Nanobody mutations against a thioredoxin-dependent peroxiredoxin

The nanobody covered a surface of helices and adjoining loops, with mixed nonpolar and charged side chains, on a thioredoxin-dependent peroxiredoxin from Pseudomonadota. All structures and binding outcomes here were predicted, and none was measured.

Target sequence: MSDTSKESLHKLLTDLHAHRIATYDPKALQINIDQRQLLVNTADVTRYPKVGDVLSSFSLHEVNDGAISLDQLVADGPAVLIFFRFAGCPACNIALPYYQRNLAPELQKLGATLIAVSPQVSDRLIDIKVRHNFDFKVASDIDNALARKLGILYSYSQAARDASIASGKTIGEVVGTGTWELPMPTVLVIDQERAVRFIDVSPDWLVRTEADVILNAVRQIGAHEQPAVAH

Starting nanobody: EVQLVESGGGLVQPGGSLRLSCAASGRTFSIFAMGWFRQAPGQEREFVALIFLFNDLTDYSDSAKGRFTISRDNAKNTVYLQMNSLKPEDTGVYFCAADTYDFPPYFYWGQGTQVTVSS

The two are predicted to dock like this:
């Protein structure tokens, strides 16, 4: 029995973490663990948009196609935005291919637009799209403008900053923003009226939203509206 | 840092085979995935194949599926690309790449090895 619906993002990310524990420098890993635990302990869900909120317009820079607005994203159906940290992020290189396999084909059938969003500058961000040959859009959120509006940014702890400097590569250099800020991974579903229909923020970037949860949220939009198959 | 050294490129006739190797050195314990990319003259670098070292999950481009196989040697931090049924369209410089847990995480490239498929 072919069973791609049983593939679990949680399992994939747990396997990544188990491999890091077994093979990676414990001091460097502890900085990562501490940062994730800090975010979990300090996350304030009241800062995020709520279901029913109507978003003001924004613009993103898709790595192949250039500028794309919220209006364009929702022109033909709901939009699913997947915020991720950056092209070099190990968990992102597992999660986005998982969404290519388990989310993107089903969203296409539902008439929804899928876009993955990171603050990384477009000419570096394109690397993750090329690396995995994604069929969906990948866009730069220039200067973290949208992520800041959504309240989903975090900044590196002092320990993480010190380690980055000691390694000779800061996250701001890698991402191209020049700052210590990254978005917490987030799934955001927006309908054609620009209303938030689903949001899930993952302060622990090794715990991310399963594809079936996203698909259920998109199907709920269809269940309350006339089908717009050719629009 | 991680250093990647490709080998095994060369000239081959259409329908032939080649086996590329990529040896990793340096901070190899931080590598979680390795892969192959290629670049023809005047074109962008394109994905060929990827293997995750922690669970051997593989991914292939559409053009590589069924003809190419990525594999690894657990003991040597080496990945291989077995290329069968080669076509002129496969001509290019093949680059090894590695994803690492480095802090911050980073993606490393090798220097590349030339593959030429021509009659």

Each round mutated the baseline, the best design up to that point.

Round 1. I31A and F103Y changed CDR1's Ile31, which grazed target His19, and CDR3's Phe103, which lay against target Tyr156, Ala160 and Ala163. Predicted affinity increased, and both were kept. Tyr103 hydrogen-bonded to target Tyr156, suggesting a useful hydroxyl, although neither mutation was tested alone.

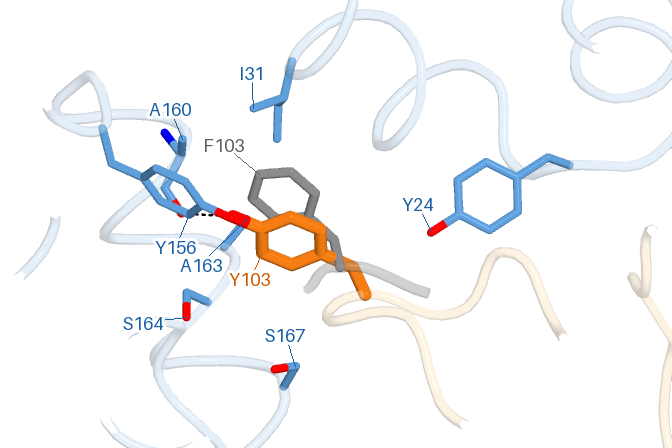
F103Y near target Tyr156, Ala163 and Ser164, with the old side chain gray, the new orange and target residues blue. Here and below, any dashes link polar atoms that lie close in one sampled model; only those that persist from model to model count as bonds in the text.

Round 2. T28L and L50A changed peripheral residues, while F32V and Y101E replaced rings touching target Leu16 and Pro90. The predicted loss was large. No reliable pose emerged, possibly because this nonpolar patch needed aromatic cover.

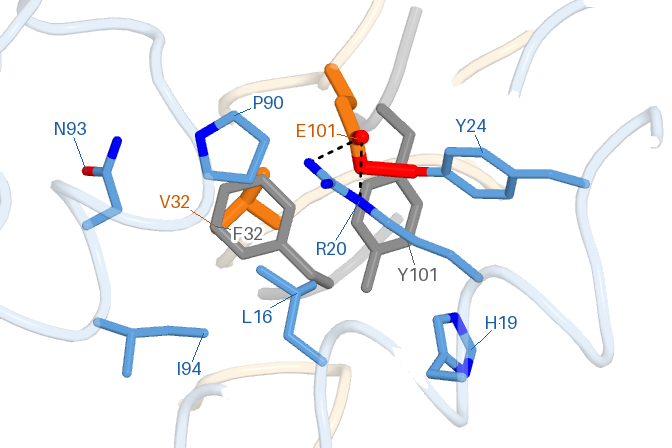
Y101E and F32V near target Leu16, His19 and Pro90.

Round 3. F32Y added a hydroxyl to the CDR1 ring contacting target Leu16, Pro90 and Asn93. It was predicted to improve binding greatly and joined the baseline. Tyr32 also reached target Ile94, and the binder's Ala98 backbone hydrogen-bonded to target Arg131. The hydroxyl had no evident bonding partner, so better packing may explain the gain.

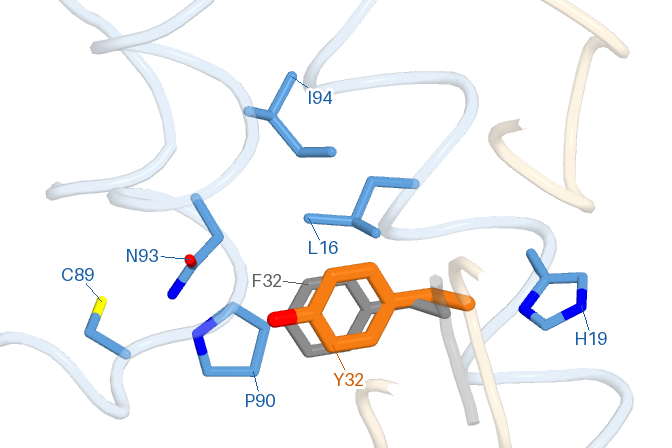
F32Y among target Leu16, Pro90, Asn93 and Ile94.

Round 4. D102Q and F107V altered CDR3, where Asp102 skimmed target Tyr24 and Phe107 met target Asn93, Asp127 and Arg131. Predicted affinity decreased sharply. The nanobody could not be placed with confidence, leaving the cause unresolved.

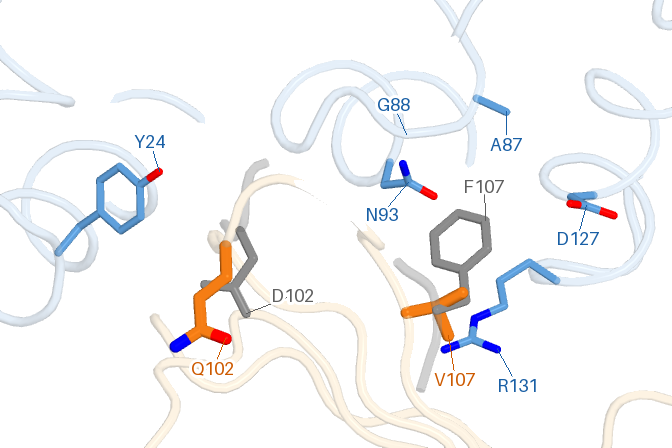
F107V and D102Q overlaid on the earlier pose, near target Tyr24, Asp127 and Arg131.

Round 5. F107Y alone modified that same ring beside target Arg131. The predicted effect was negative. Tyr107 hydrogen-bonded to the backbone of target Ala87, but bonds from binder Ala98 to target Arg131 and binder Tyr103 to target Ser164 disappeared. Accommodating the hydroxyl may have disturbed CDR3.

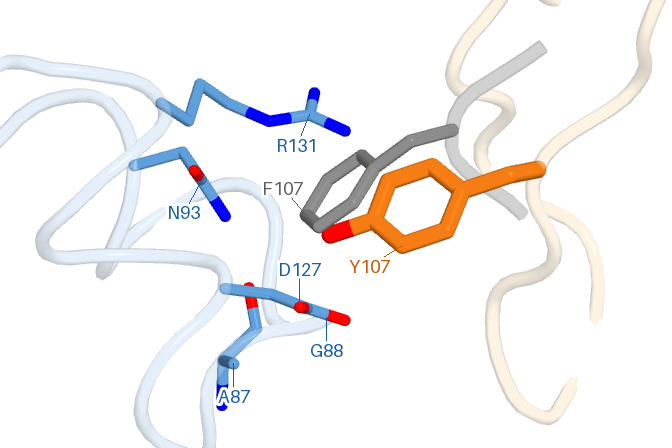
F107Y beside target Ala87 and Arg131.

Round 6. A31Y, D99W, T100W and P104S came together. Binder Asp99 had formed a salt bridge with target Arg131, binder Pro104 touched target Lys169, and the other two made slight contact. A large predicted loss followed, without a dependable pose. Losing the charge pair or crowding in three bulky rings could account for it.

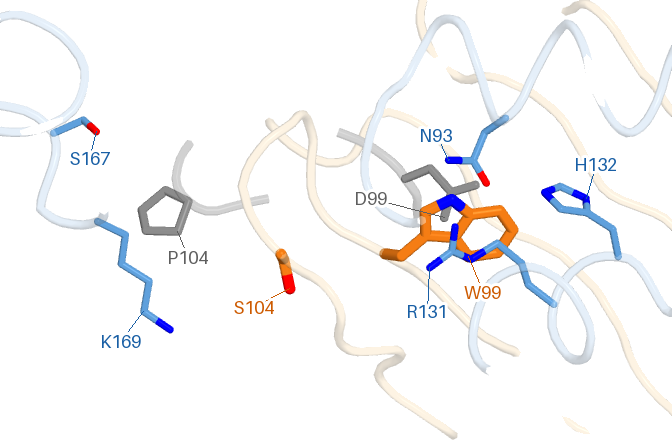
D99W and P104S near target Arg131 and Lys169.

Round 7. S30G removed a CDR1 side chain that brushed target Thr23 and Tyr24. It was predicted to impair binding severely. Gly30 still grazed target Thr23, while CDR3 lost hydrogen bonds to target Arg131, Ser164 and Lys169. Local contacts explained little, though glycine may have loosened the loop.

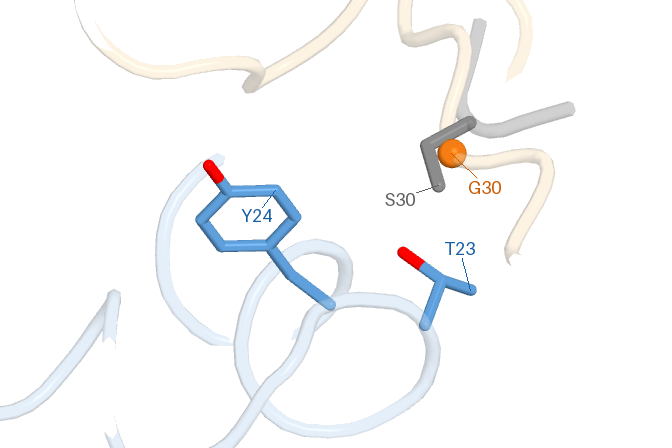
S30G beside target Thr23 and Tyr24.

Round 8. Y32F, F52R and L57R changed two rings resting on target Ile94 and a leucine near target Arg101. The predicted effect was strongly negative. No convincing pose remained. Beyond undoing round 3, the mutations may have put unwelcome positive charge near a nonpolar patch and an arginine.

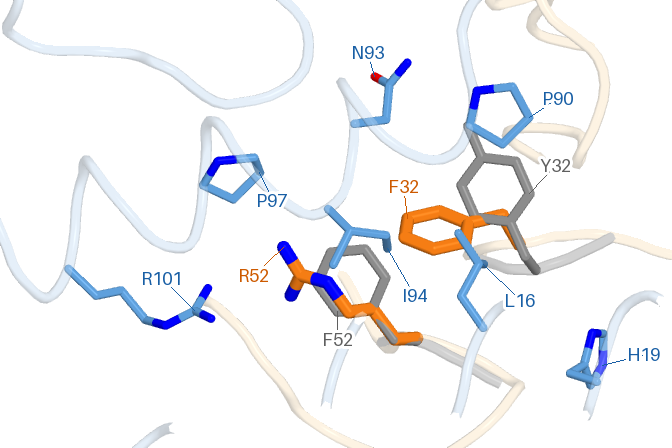
Y32F and F52R overlaid on the earlier pose, near target Ile94 and Arg101.

Round 9. F29T replaced a CDR1 ring with no consistent target contact. Predicted affinity fell steeply, and the pose became uncertain. The contacts offered no explanation, but the ring might have supported the loop in this sequence.

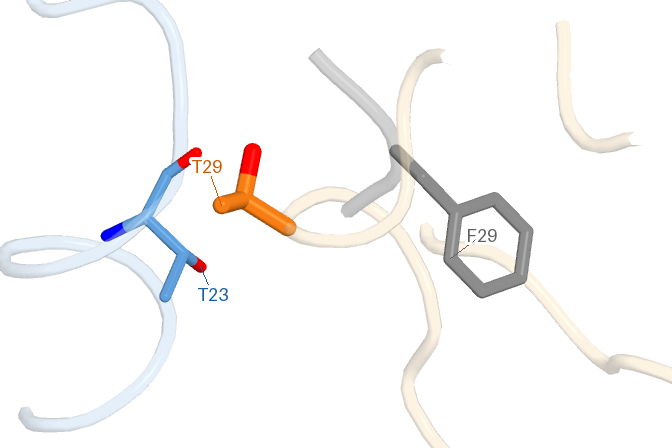
F29T overlaid on the earlier pose, near target Thr23.

Round 10. Y103F and Y108A changed binder Tyr103, hydrogen-bonded to target Ser164 and the backbone of target Lys169 through Ile171, and binder Tyr108, which grazed target Arg131. The result was a large predicted loss. Phe103 lay against target Ala163 and Ser164 without those bonds. The missing hydroxyl probably mattered, although Y108A was not ruled out.

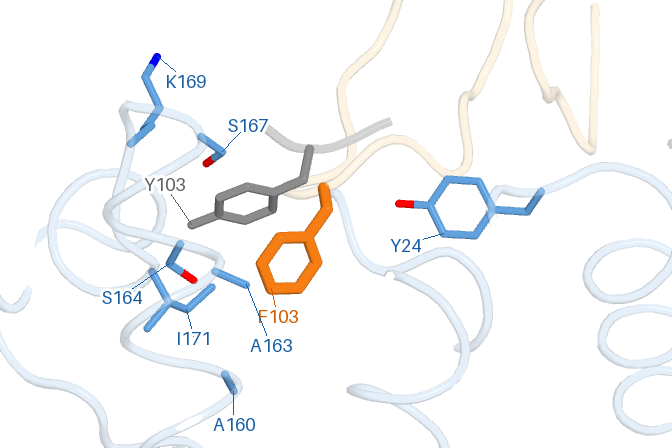
Y103F near target Ser164, Lys169 and Ile171.

Round 11. S30P, Y101S and F107M replaced a peripheral serine, the tyrosine nestled among target Leu16, His19, Arg20, Tyr24 and Pro90, and the ring on target Arg131. Predicted affinity decreased greatly. In a shifted pose, Pro30 and Ser101 touched only target Tyr24, and Met107 only target Arg131. Emptying the tyrosine's site likely contributed.

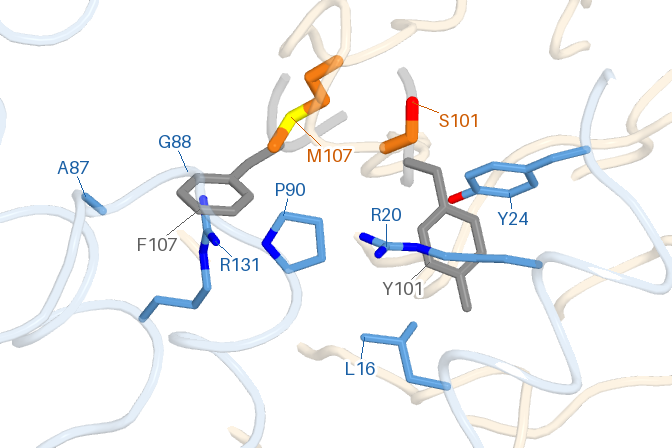
Y101S and F107M near target Tyr24, Pro90 and Arg131.

Round 12. Y32E, D99L, Y103F and Y108L altered the ring on target Leu16, the salt bridge to target Arg131, the hydroxyl near target Ser164 and a marginal contact. Together they were predicted to impair binding heavily. The pose moved, with Glu32 pairing with target Arg20 and Leu99 meeting target Pro90. The new salt bridge apparently could not replace the lost interactions.

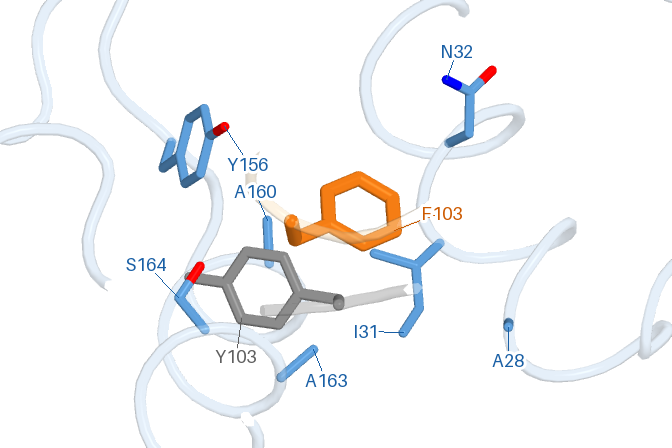
Y103F near target Ile31, Asn32 and Ala163, with the old binder overlaid on the new pose.

Round 13. F29T, A31I and F52Y changed a ring without steady contact, an alanine skimming target His19 and the CDR2 ring on target Ile94. The predicted effect was positive, and all were kept. Thr29 made a backbone hydrogen bond to target Thr23, Tyr52 bonded to the backbone of target Asn93, and the restored Ile31 stayed peripheral. Either bond may have helped. Given round 9, the effect of F29T seemed to depend on its companions.

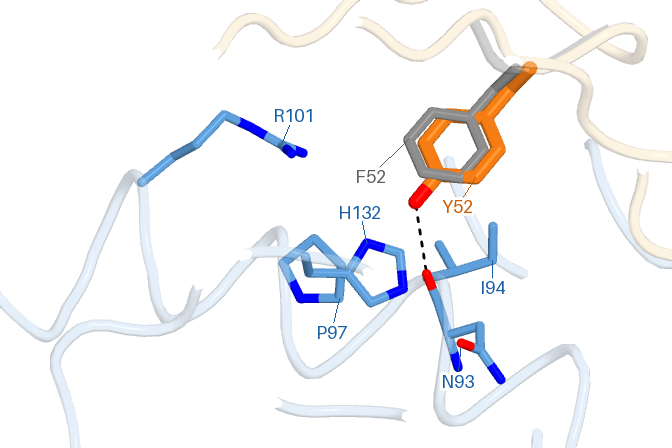
F52Y beside target Asn93 and Ile94.

Round 14. I31T, Y32F and Y101F changed the isoleucine near target His19 and two tyrosines on target Leu16 and Pro90. Predicted affinity dropped sharply. Thr31 gained a backbone bond to target His19, but Phe101 lacked the tyrosine's bonds to target His19 and the Leu16 backbone. Rings alone were probably insufficient here, though the mutations were not separated.

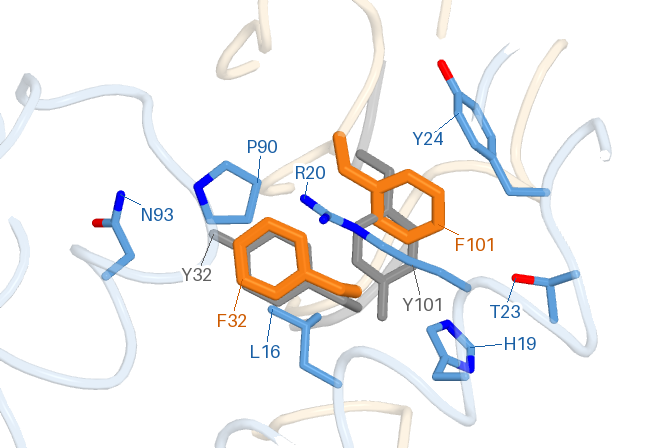
Y101F and Y32F near target Leu16, His19 and Pro90.

Round 15. N55V, T58A, Y106T and F107D replaced an asparagine brushing target Leu12 and Asp15, two residues without stable contacts, and the ring on target Arg131. A predicted gain brought all four into the baseline. Val55 packed against target Leu12 and binder Leu57 against target Arg101, while binder Ala98 regained its bond and Tyr52 lost its own. Added packing may have outweighed placing Asp107 near the like-charged target Asp127.

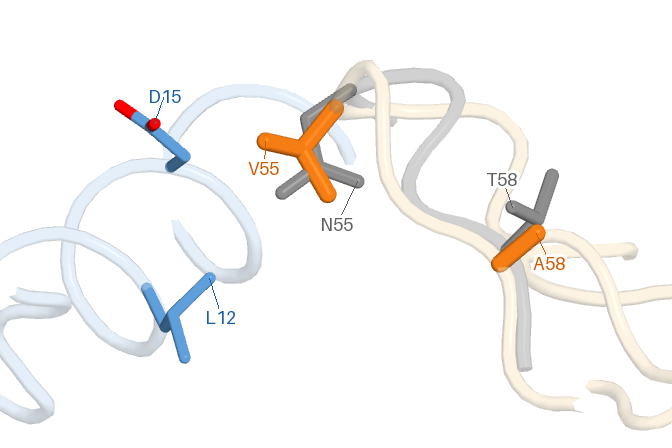
N55V and T58A with target Leu12 and Asp15.

The round 15 design was the best overall, with predicted binding far better than at the start. It carried F29T, F32Y, F52Y, N55V, T58A, F103Y, Y106T and F107D.

Final nanobody: EVQLVESGGGLVQPGGSLRLSCAASGRTTSIYAMGWFRQAPGQEREFVALIYLFVDLADYSDSAKGRFTISRDNAKNTVYLQMNSLKPEDTGVYFCAADTYDYPPTDYWGQGTQVTVSS

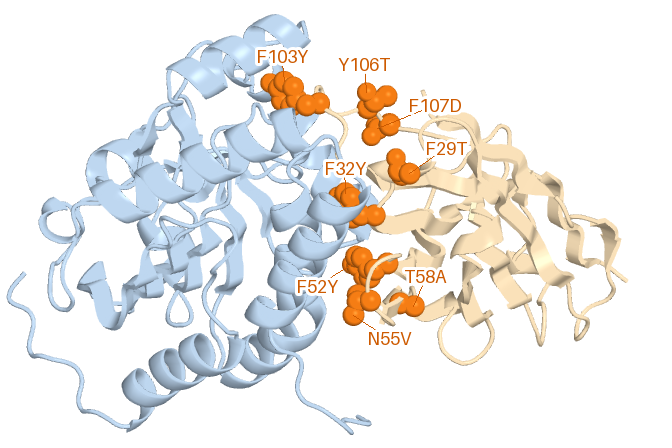
The final complex, with the target pale blue, the binder pale orange and side chains differing from the start as orange spheres.

The predictions favored aromatic binder residues at 32, 52, 54 and 101 over the patch around target Leu16, Pro90 and Ile94. Tyrosine at 32 had the clearest support. Grouped mutations also pointed to hydrogen-bonding tyrosines at 101 and 103, aspartate at 99 opposite target Arg131, and perhaps a small nonpolar residue at 55. Position 107 did not always need a ring. The predictions disfavored glycine at 30, tyrosine at 107, and combinations that shrank or charged the central aromatics or crowded CDR3 with tryptophans.